Minibinder design against a Flavobacteriales 2-oxoglutarate dehydrogenase E1 component

The target is a 2-oxoglutarate dehydrogenase E1 component/KDG C-terminal domain-containing protein from Flavobacteriales, possibly just one domain of it.

Target sequence: MVHSSVDDFVKGEFNLLIDDNSVSVEDVKSVVFVSGKFYYDILEERERQGRNDVAIVRLEQLFPLPKEHIKSIIKKYKNADDIVWAQEEPINMGAYAHLLINLKESRNFRVAARRFYSATAAGSSARYLKRHKEVIDFIFDKNKNNQIPE

Starting minibinder sequence: GEVFTFSERLTKDEAIAMYREAYGLDGDVEVPIETLQEFVVGLILEEIYREFNHGGNFNFSDYDIDIEIERNDGEDDKSVTVTMTLKRKDDQ

Structure prediction before any mutation:
Amino acid sequence: MVHSSVDDFVKGEFNLLIDDNSVSVEDVKSVVFVSGKFYYDILEERERQGRNDVAIVRLEQLFPLPKEHIKSIIKKYKNADDIVWAQEEPINMGAYAHLLINLKESRNFRVAARRFYSATAAGSSARYLKRHKEVIDFIFDKNKNNQIPE
Amino acid sequence: GEVFTFSERLTKDEAIAMYREAYGLDGDVEVPIETLQEFVVGLILEEIYREFNHGGNFNFSDYDIDIEIERNDGEDDKSVTVTMTLKRKDDQ
């Protein structure tokens, strides 16, 4: 028996992305795409802030990238003008590069990732936690750093 | 408007060395051409953050981004060059 590449893609895409069921679509102003355990940290912060205007959409697998599903999610949340890619890895080591290459729409995403490339993970726990919180804060406040004039 | 251009090139061997250094590993690393492209984009992203992220105020969504990729997928000299161009939105 031989599966076609289209059939395999459709089956994989169905399993690759979990939409948010806890918010009203019309109320959502920001959509956050995230993979891995970082999802739970972001979910916890939304609950702490009492936010109902942020949809958190979980990607379960990045290869193949579920491009059509991602685009349909963006289209669904038509009141959201803020589309975020969130990753726990530094900007140069996570999936953002994969998205930029393979999904042109991601070039308009706001990216929430640590600011600097790290060659190893051997840092202090306090510094890691501080940077981790900074990324999460930026997810929920797109204007967090717009107060610094250029 | 002002346009910022970043360009980087890696060979397969250079990417393997960077991967081992970045993850602190000595294991064998398979580097398909698509993975090499991602490593090169990652280098450019680091350069962009170093250049623009003084105080944490940089947002990629403020820029129109264009990416050009040039690949040499030769058996003995696999390499990728990526050029990324950033133009600030609303810049005339």

Every structure here is a computed model of binder and target together, and every outcome is a prediction from those models, not a measurement.

1. Q: With the starting design as the parent, what does N59T do in a binder loop? A: The variant is level with the parent by the score. N59 rests against target F138, while the branched threonine leaves that ring and only grazes target R110. The contact with F138 seems to count for little in this form, and the mutation is not kept.

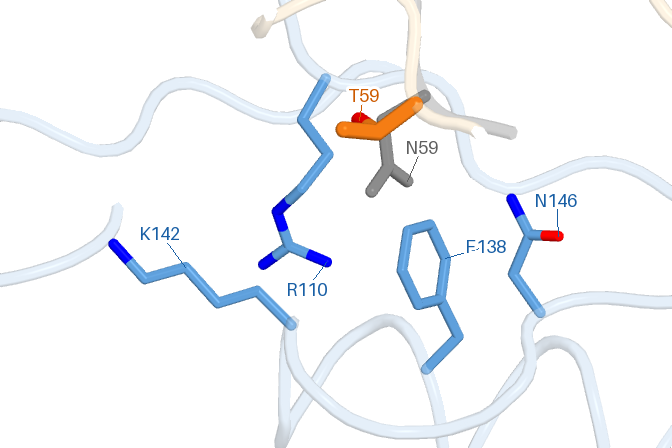
Binder mutation N59T with target R110, F138, K142 and N146, showing the old side chain in gray, the new one in orange and target residues in blue. These views use one predicted model apiece and draw its polar contacts as dashes; the text follows the consensus of the predictions, so the two can differ.

2. Q: How does E38Q+F60Y, in the binder's second helix and a loop, compare? A: By the score it is far inferior, so the parent stays. E38 hydrogen-bonds to target H98, whereas the uncharged glutamine only lies against it. F60 packs on target I91, Y96 and V111, and the more polar tyrosine loses I91. Binder N59 and S61 also leave target F138 and R110, although the backbone of binder F58 gains a hydrogen bond to target N145. Either mutation could be responsible.

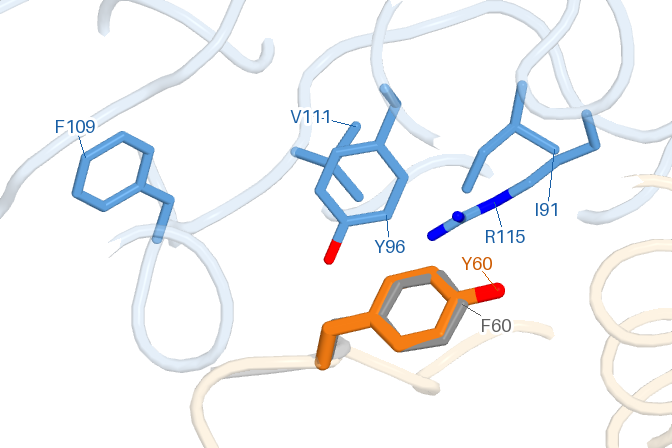
Binder mutation F60Y with target I91, Y96, F109, V111 and R115.

3. Q: What comes of E38S+N53D, both in the binder's second helix? A: This pair is inferior by the score and is dropped. The short serine loses the hydrogen bond to target H98 and hardly reaches it or A97. D53 turns simple packing on target R115 into a salt bridge, and binder Q37 meets target I101, but binder residues 59 to 61 lose contacts with target F138, V111 and R110. Whatever the new charge pair offers, it apparently does not cover the losses.

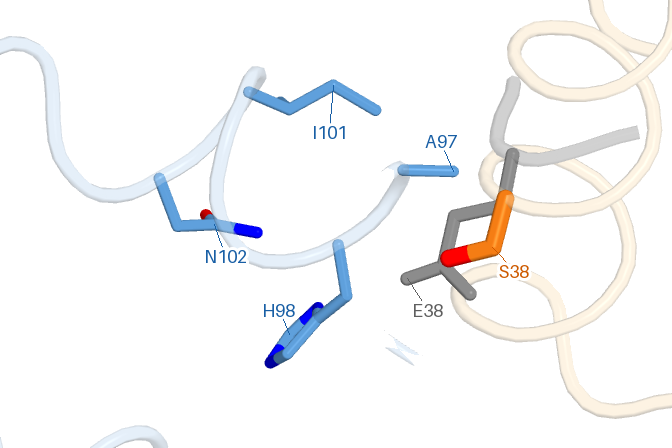
Binder mutation E38S with target A97, H98, I101 and N102.

4. Q: What is the effect of M84F in the binder's third strand? A: The score is essentially unchanged, and M84 stays. Methionine just brushes target L100, and the bulkier phenylalanine packs against it. Meanwhile binder Y49, N59 and S61 lose their contacts with target R115, F138 and R110, respectively. The gain and losses may cancel, or each may matter little.

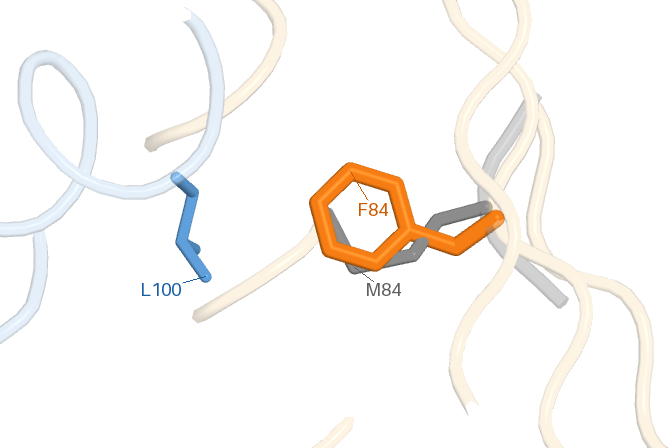
Binder mutation M84F with target L100.

5. Q: How does the binder fare with E38D+N57G, in the second helix and a loop? A: The score marks it as inferior, and neither mutation is kept. Aspartate retains the negative charge but is one carbon shorter, and it touches target H98 without the hydrogen bond. Position 57 is marginal, with asparagine skimming target N145 and N146 and glycine skimming only N145. Target I101 gains binder Q37 and loses binder I69. Reach may matter at position 38, though a more flexible glycine loop could also contribute.

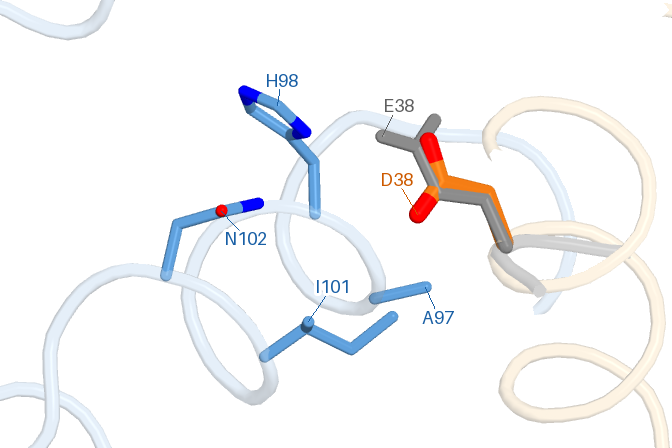
Binder mutation E38D with target A97, H98, I101 and N102.

6. Q: What does A22M do in the binder's first helix? A: It is superior by the score and becomes the parent. Alanine scarcely reaches target M93 and Y117, while the long, flexible methionine packs on target M93 and F116. Binder Y49 also gains a hydrogen bond to the backbone of target A113. The likely benefit is that a nonpolar side chain now covers a hydrophobic patch that alanine leaves open.

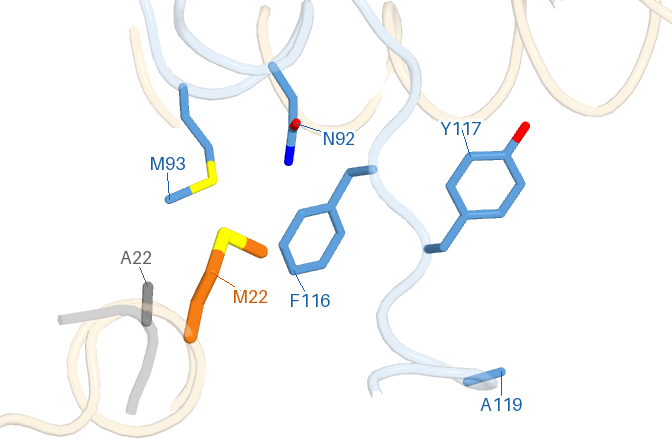
Binder mutation A22M with target N92, M93, F116, Y117 and A119.

7. Q: What happens with E38L alone in the binder's second helix? A: The variant is far inferior by the score and is discarded. In this parent, E38 hydrogen-bonds to target H98 and packs on H98 and I101. Leucine packs on target A97 and H98 but has no polar group to offer the histidine. As this is the only mutation, it shows that the position matters, and suggests that nonpolar contact cannot replace the carboxylate.

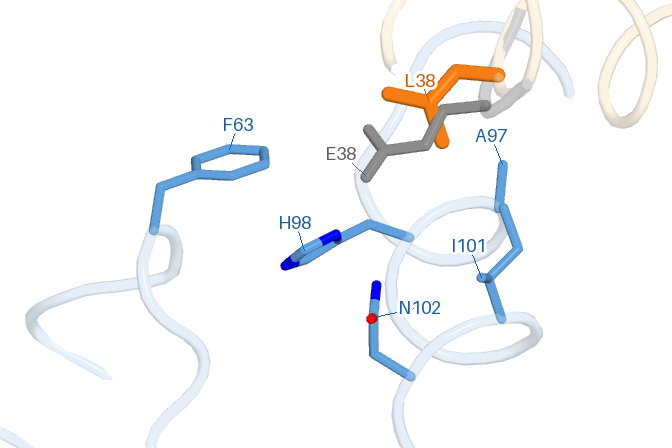
Binder mutation E38L with target F63, A97, H98, I101 and N102.

8. Q: Where does H54E, in a binder loop, leave the design? A: It is about even with the parent by the score and is not carried forward. Histidine has no consistent partner on the target, and glutamate makes only glancing contact with target P149. A position so peripheral probably gives the new charge little to act on.

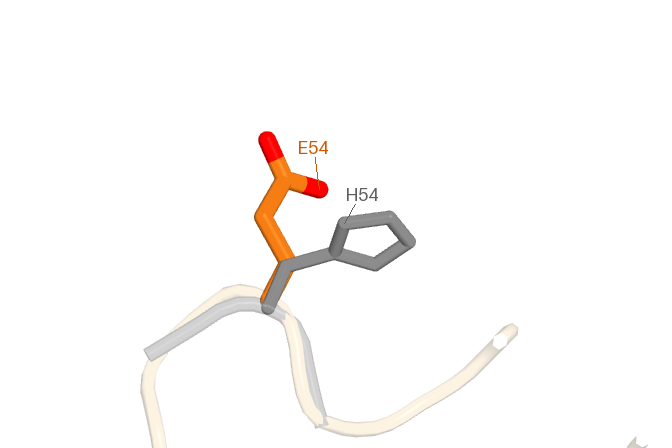
Binder mutation H54E, with no target residue near enough to be drawn.

9. Q: What follows from E46V in the binder's second helix? A: The score hardly separates variant and parent, so E46 remains. Glutamate packs on target N92, and valine keeps that contact while adding target F116. Binder F58 picks up target Q147, but binder Y49 loses its hydrogen bond to the target A113 backbone. In this parent, the position appears to accept either a charged or a small nonpolar side chain.

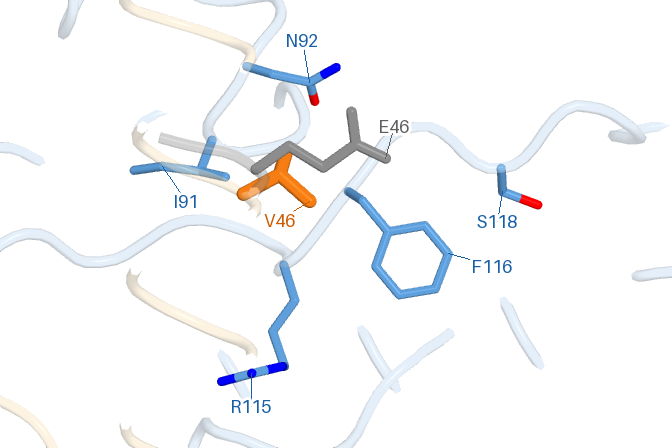
Binder mutation E46V with target I91, N92, R115, F116 and S118.

10. Q: How does K89R, in a loop near the binder's C-terminus, turn out? A: It is inferior by the score, and lysine stays. K89 only skims target N108 in this parent, while arginine hydrogen-bonds to it. Elsewhere, binder Y23 comes off target M93 and binder Y49 loses its bond to the target A113 backbone. The local gain does not explain the result, and the other losses are only a possible cause.

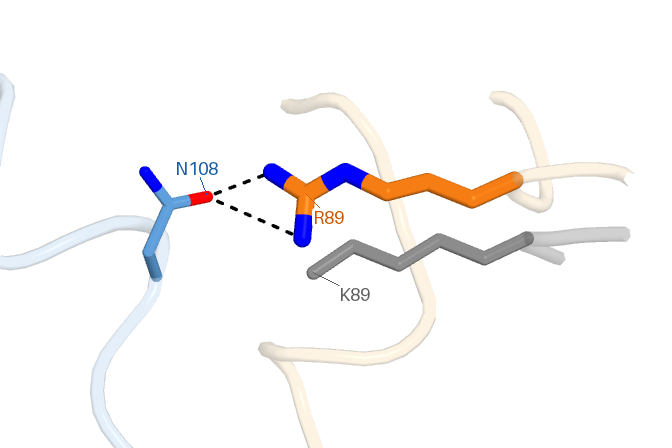
Binder mutation K89R with target N108.

11. Q: What does E38R do in the binder's second helix? A: By the score, the variant is far inferior and is set aside. The hydrogen bond to target H98 disappears, and the long, positive arginine makes only faint contact with target V6, A97 and H98. Binder E46 gains target F116, while binder Y49 and S61 lose their links to target A113 and R110. As with leucine, the missing bond to the histidine is a plausible cause, here perhaps compounded by the reversed charge.

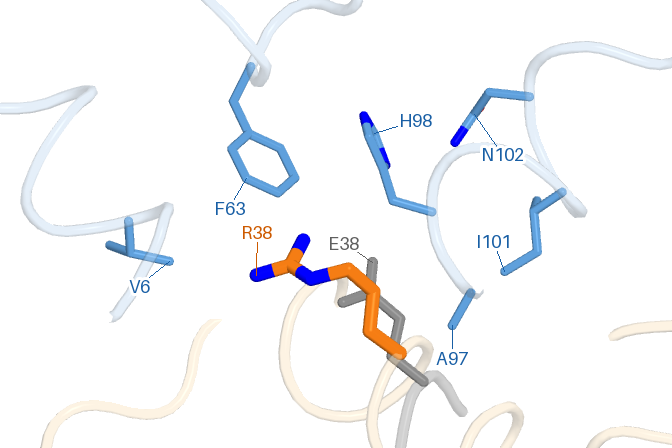
Binder mutation E38R with target V6, F63, A97, H98, I101 and N102.

12. Q: What is the result of N59Q+S61N, both in one binder loop? A: The pair is superior by the score, and this variant, which also carries A22M, is now the parent. Q59 keeps the contact with target F138 and, being longer than asparagine, adds a hydrogen bond to the target K142 backbone. S61 packs only on target R110, whereas N61 lies along N108, F109 and R110. Binder E46 also gains packing and a hydrogen bond to the backbone at target F116. Longer polar side chains seem to seat the loop better, but the credit cannot be divided between them.

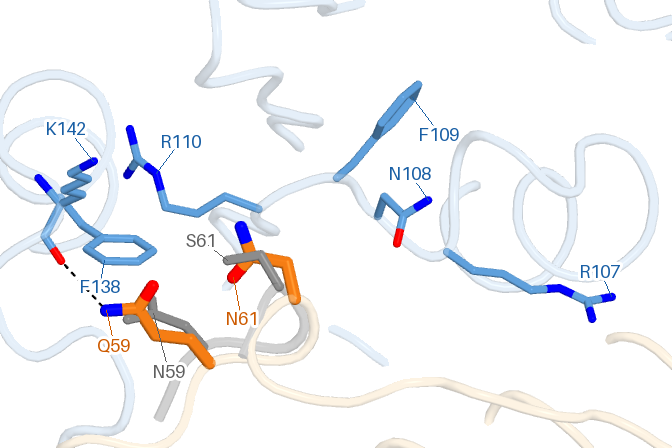
Binder mutations N59Q+S61N with target R107, N108, F109, R110, F138 and K142.

13. Q: How does E38S+I65V, in the binder's second helix and second strand, measure up? A: The score places it far below the parent, and this inferior variant is dropped. Serine again loses the bond to target H98, while valine packs on target R107 as isoleucine does. Binder F60 gains target L100, but binder E46 loses a salt bridge to target R115, and E46 and Q59 lose their hydrogen bonds to the target backbone. The earlier results make E38S the likelier cause, though I65V is not tested alone.

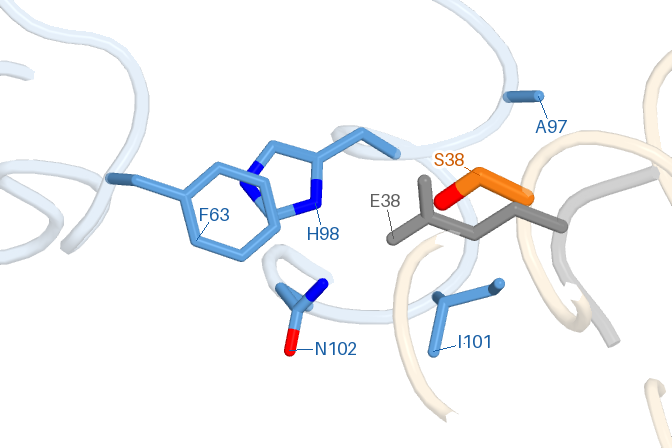
Binder mutation E38S with target F63, A97, H98, I101 and N102.

14. Q: What does I67T do in the binder's second strand? A: It proves far inferior by the score, so I67 is retained. Isoleucine packs on target L100 and R107, while the smaller, polar threonine leaves L100 and just grazes R107. Binder I65 exchanges its packing on R107 for a hydrogen bond from its own backbone. This site probably needs nonpolar bulk, which the new bond does not replace.

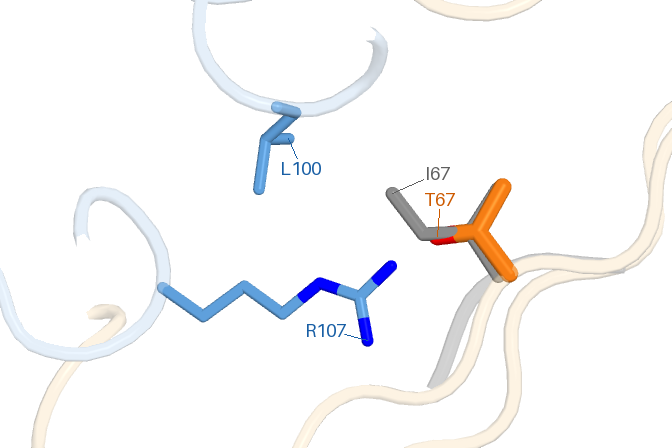
Binder mutation I67T with target L100 and R107.

15. Q: What comes of N53K in the binder's second helix? A: Variant and parent are roughly tied by the score, and N53 stays. In this parent, asparagine sits loosely near target R115, Q147 and P149. Lysine packs on R115, but brings one positive charge near another. The two effects may offset each other, or this edge position may simply have little influence.

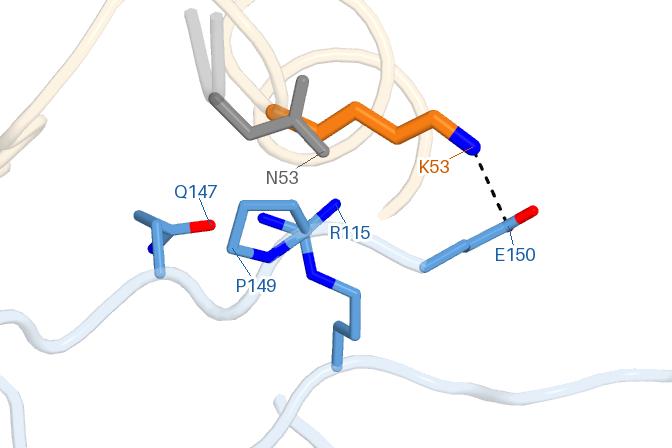
Binder mutation N53K with target R115, Q147, P149 and E150.

16. Q: How does E38T fare in the binder's second helix? A: This variant is far inferior by the score and is not kept. Threonine loses the hydrogen bond to target H98 and stays at the fringe of A97, H98 and I101, although binder Q37 moves against I101. A hydroxyl can form hydrogen bonds, but on so short a side chain it probably cannot reach the histidine.

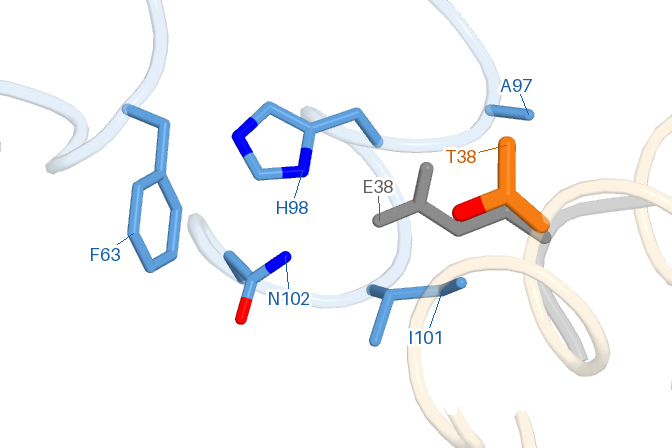
Binder mutation E38T with target F63, A97, H98, I101 and N102.

The best design overall is variant 12, carrying A22M+N59Q+S61N. It is far superior to the starting design by the score, and its interface is predicted with confidence.

Final sequence: GEVFTFSERLTKDEAIAMYREMYGLDGDVEVPIETLQEFVVGLILEEIYREFNHGGNFQFNDYDIDIEIERNDGEDDKSVTVTMTLKRKDDQ

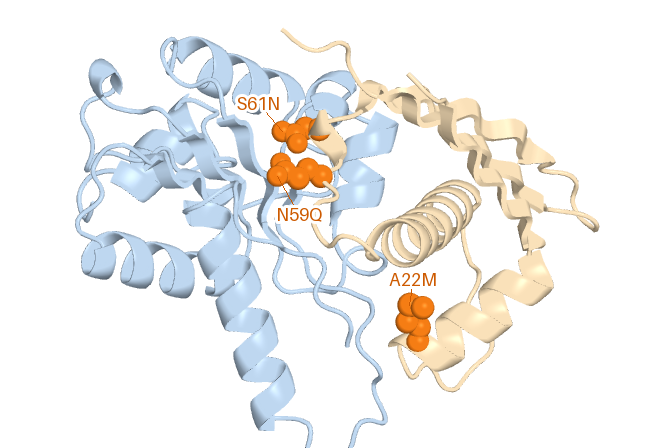
The final complex, with the target in pale blue, the binder in pale orange and the side chains that differ from the start as orange spheres.

For this target, the predictions favor a nonpolar center with well-placed polar contacts around it. Binder V41, L45, Y49, F60, I67 and I69 cover target I91, Y96, A97, L100, I101 and V111. Of these binder positions, only 67 is mutated alone, and it favors isoleucine's hydrophobic bulk over threonine. At binder position 22, a long nonpolar side chain is preferred, reaching target F116 and joining binder Y23 on target M93.

The clearest polar preference is glutamate at binder position 38, hydrogen-bonded to target H98. Every replacement tried loses that bond, and every variant carrying one is inferior. Glutamine at 59 and asparagine at 61 are favored as a pair, reaching the target K142 backbone and target N108 to R110. Binder positions 46, 53, 54 and 84 tolerate the single mutations tried, without benefit.

The predictions argue against shortening, neutralizing or reversing the acid at 38, putting a small polar residue at 67, and using arginine at 89. They also caution against judging a mutation by one new contact, since a variant can gain a hydrogen bond or salt bridge and still be inferior as a whole.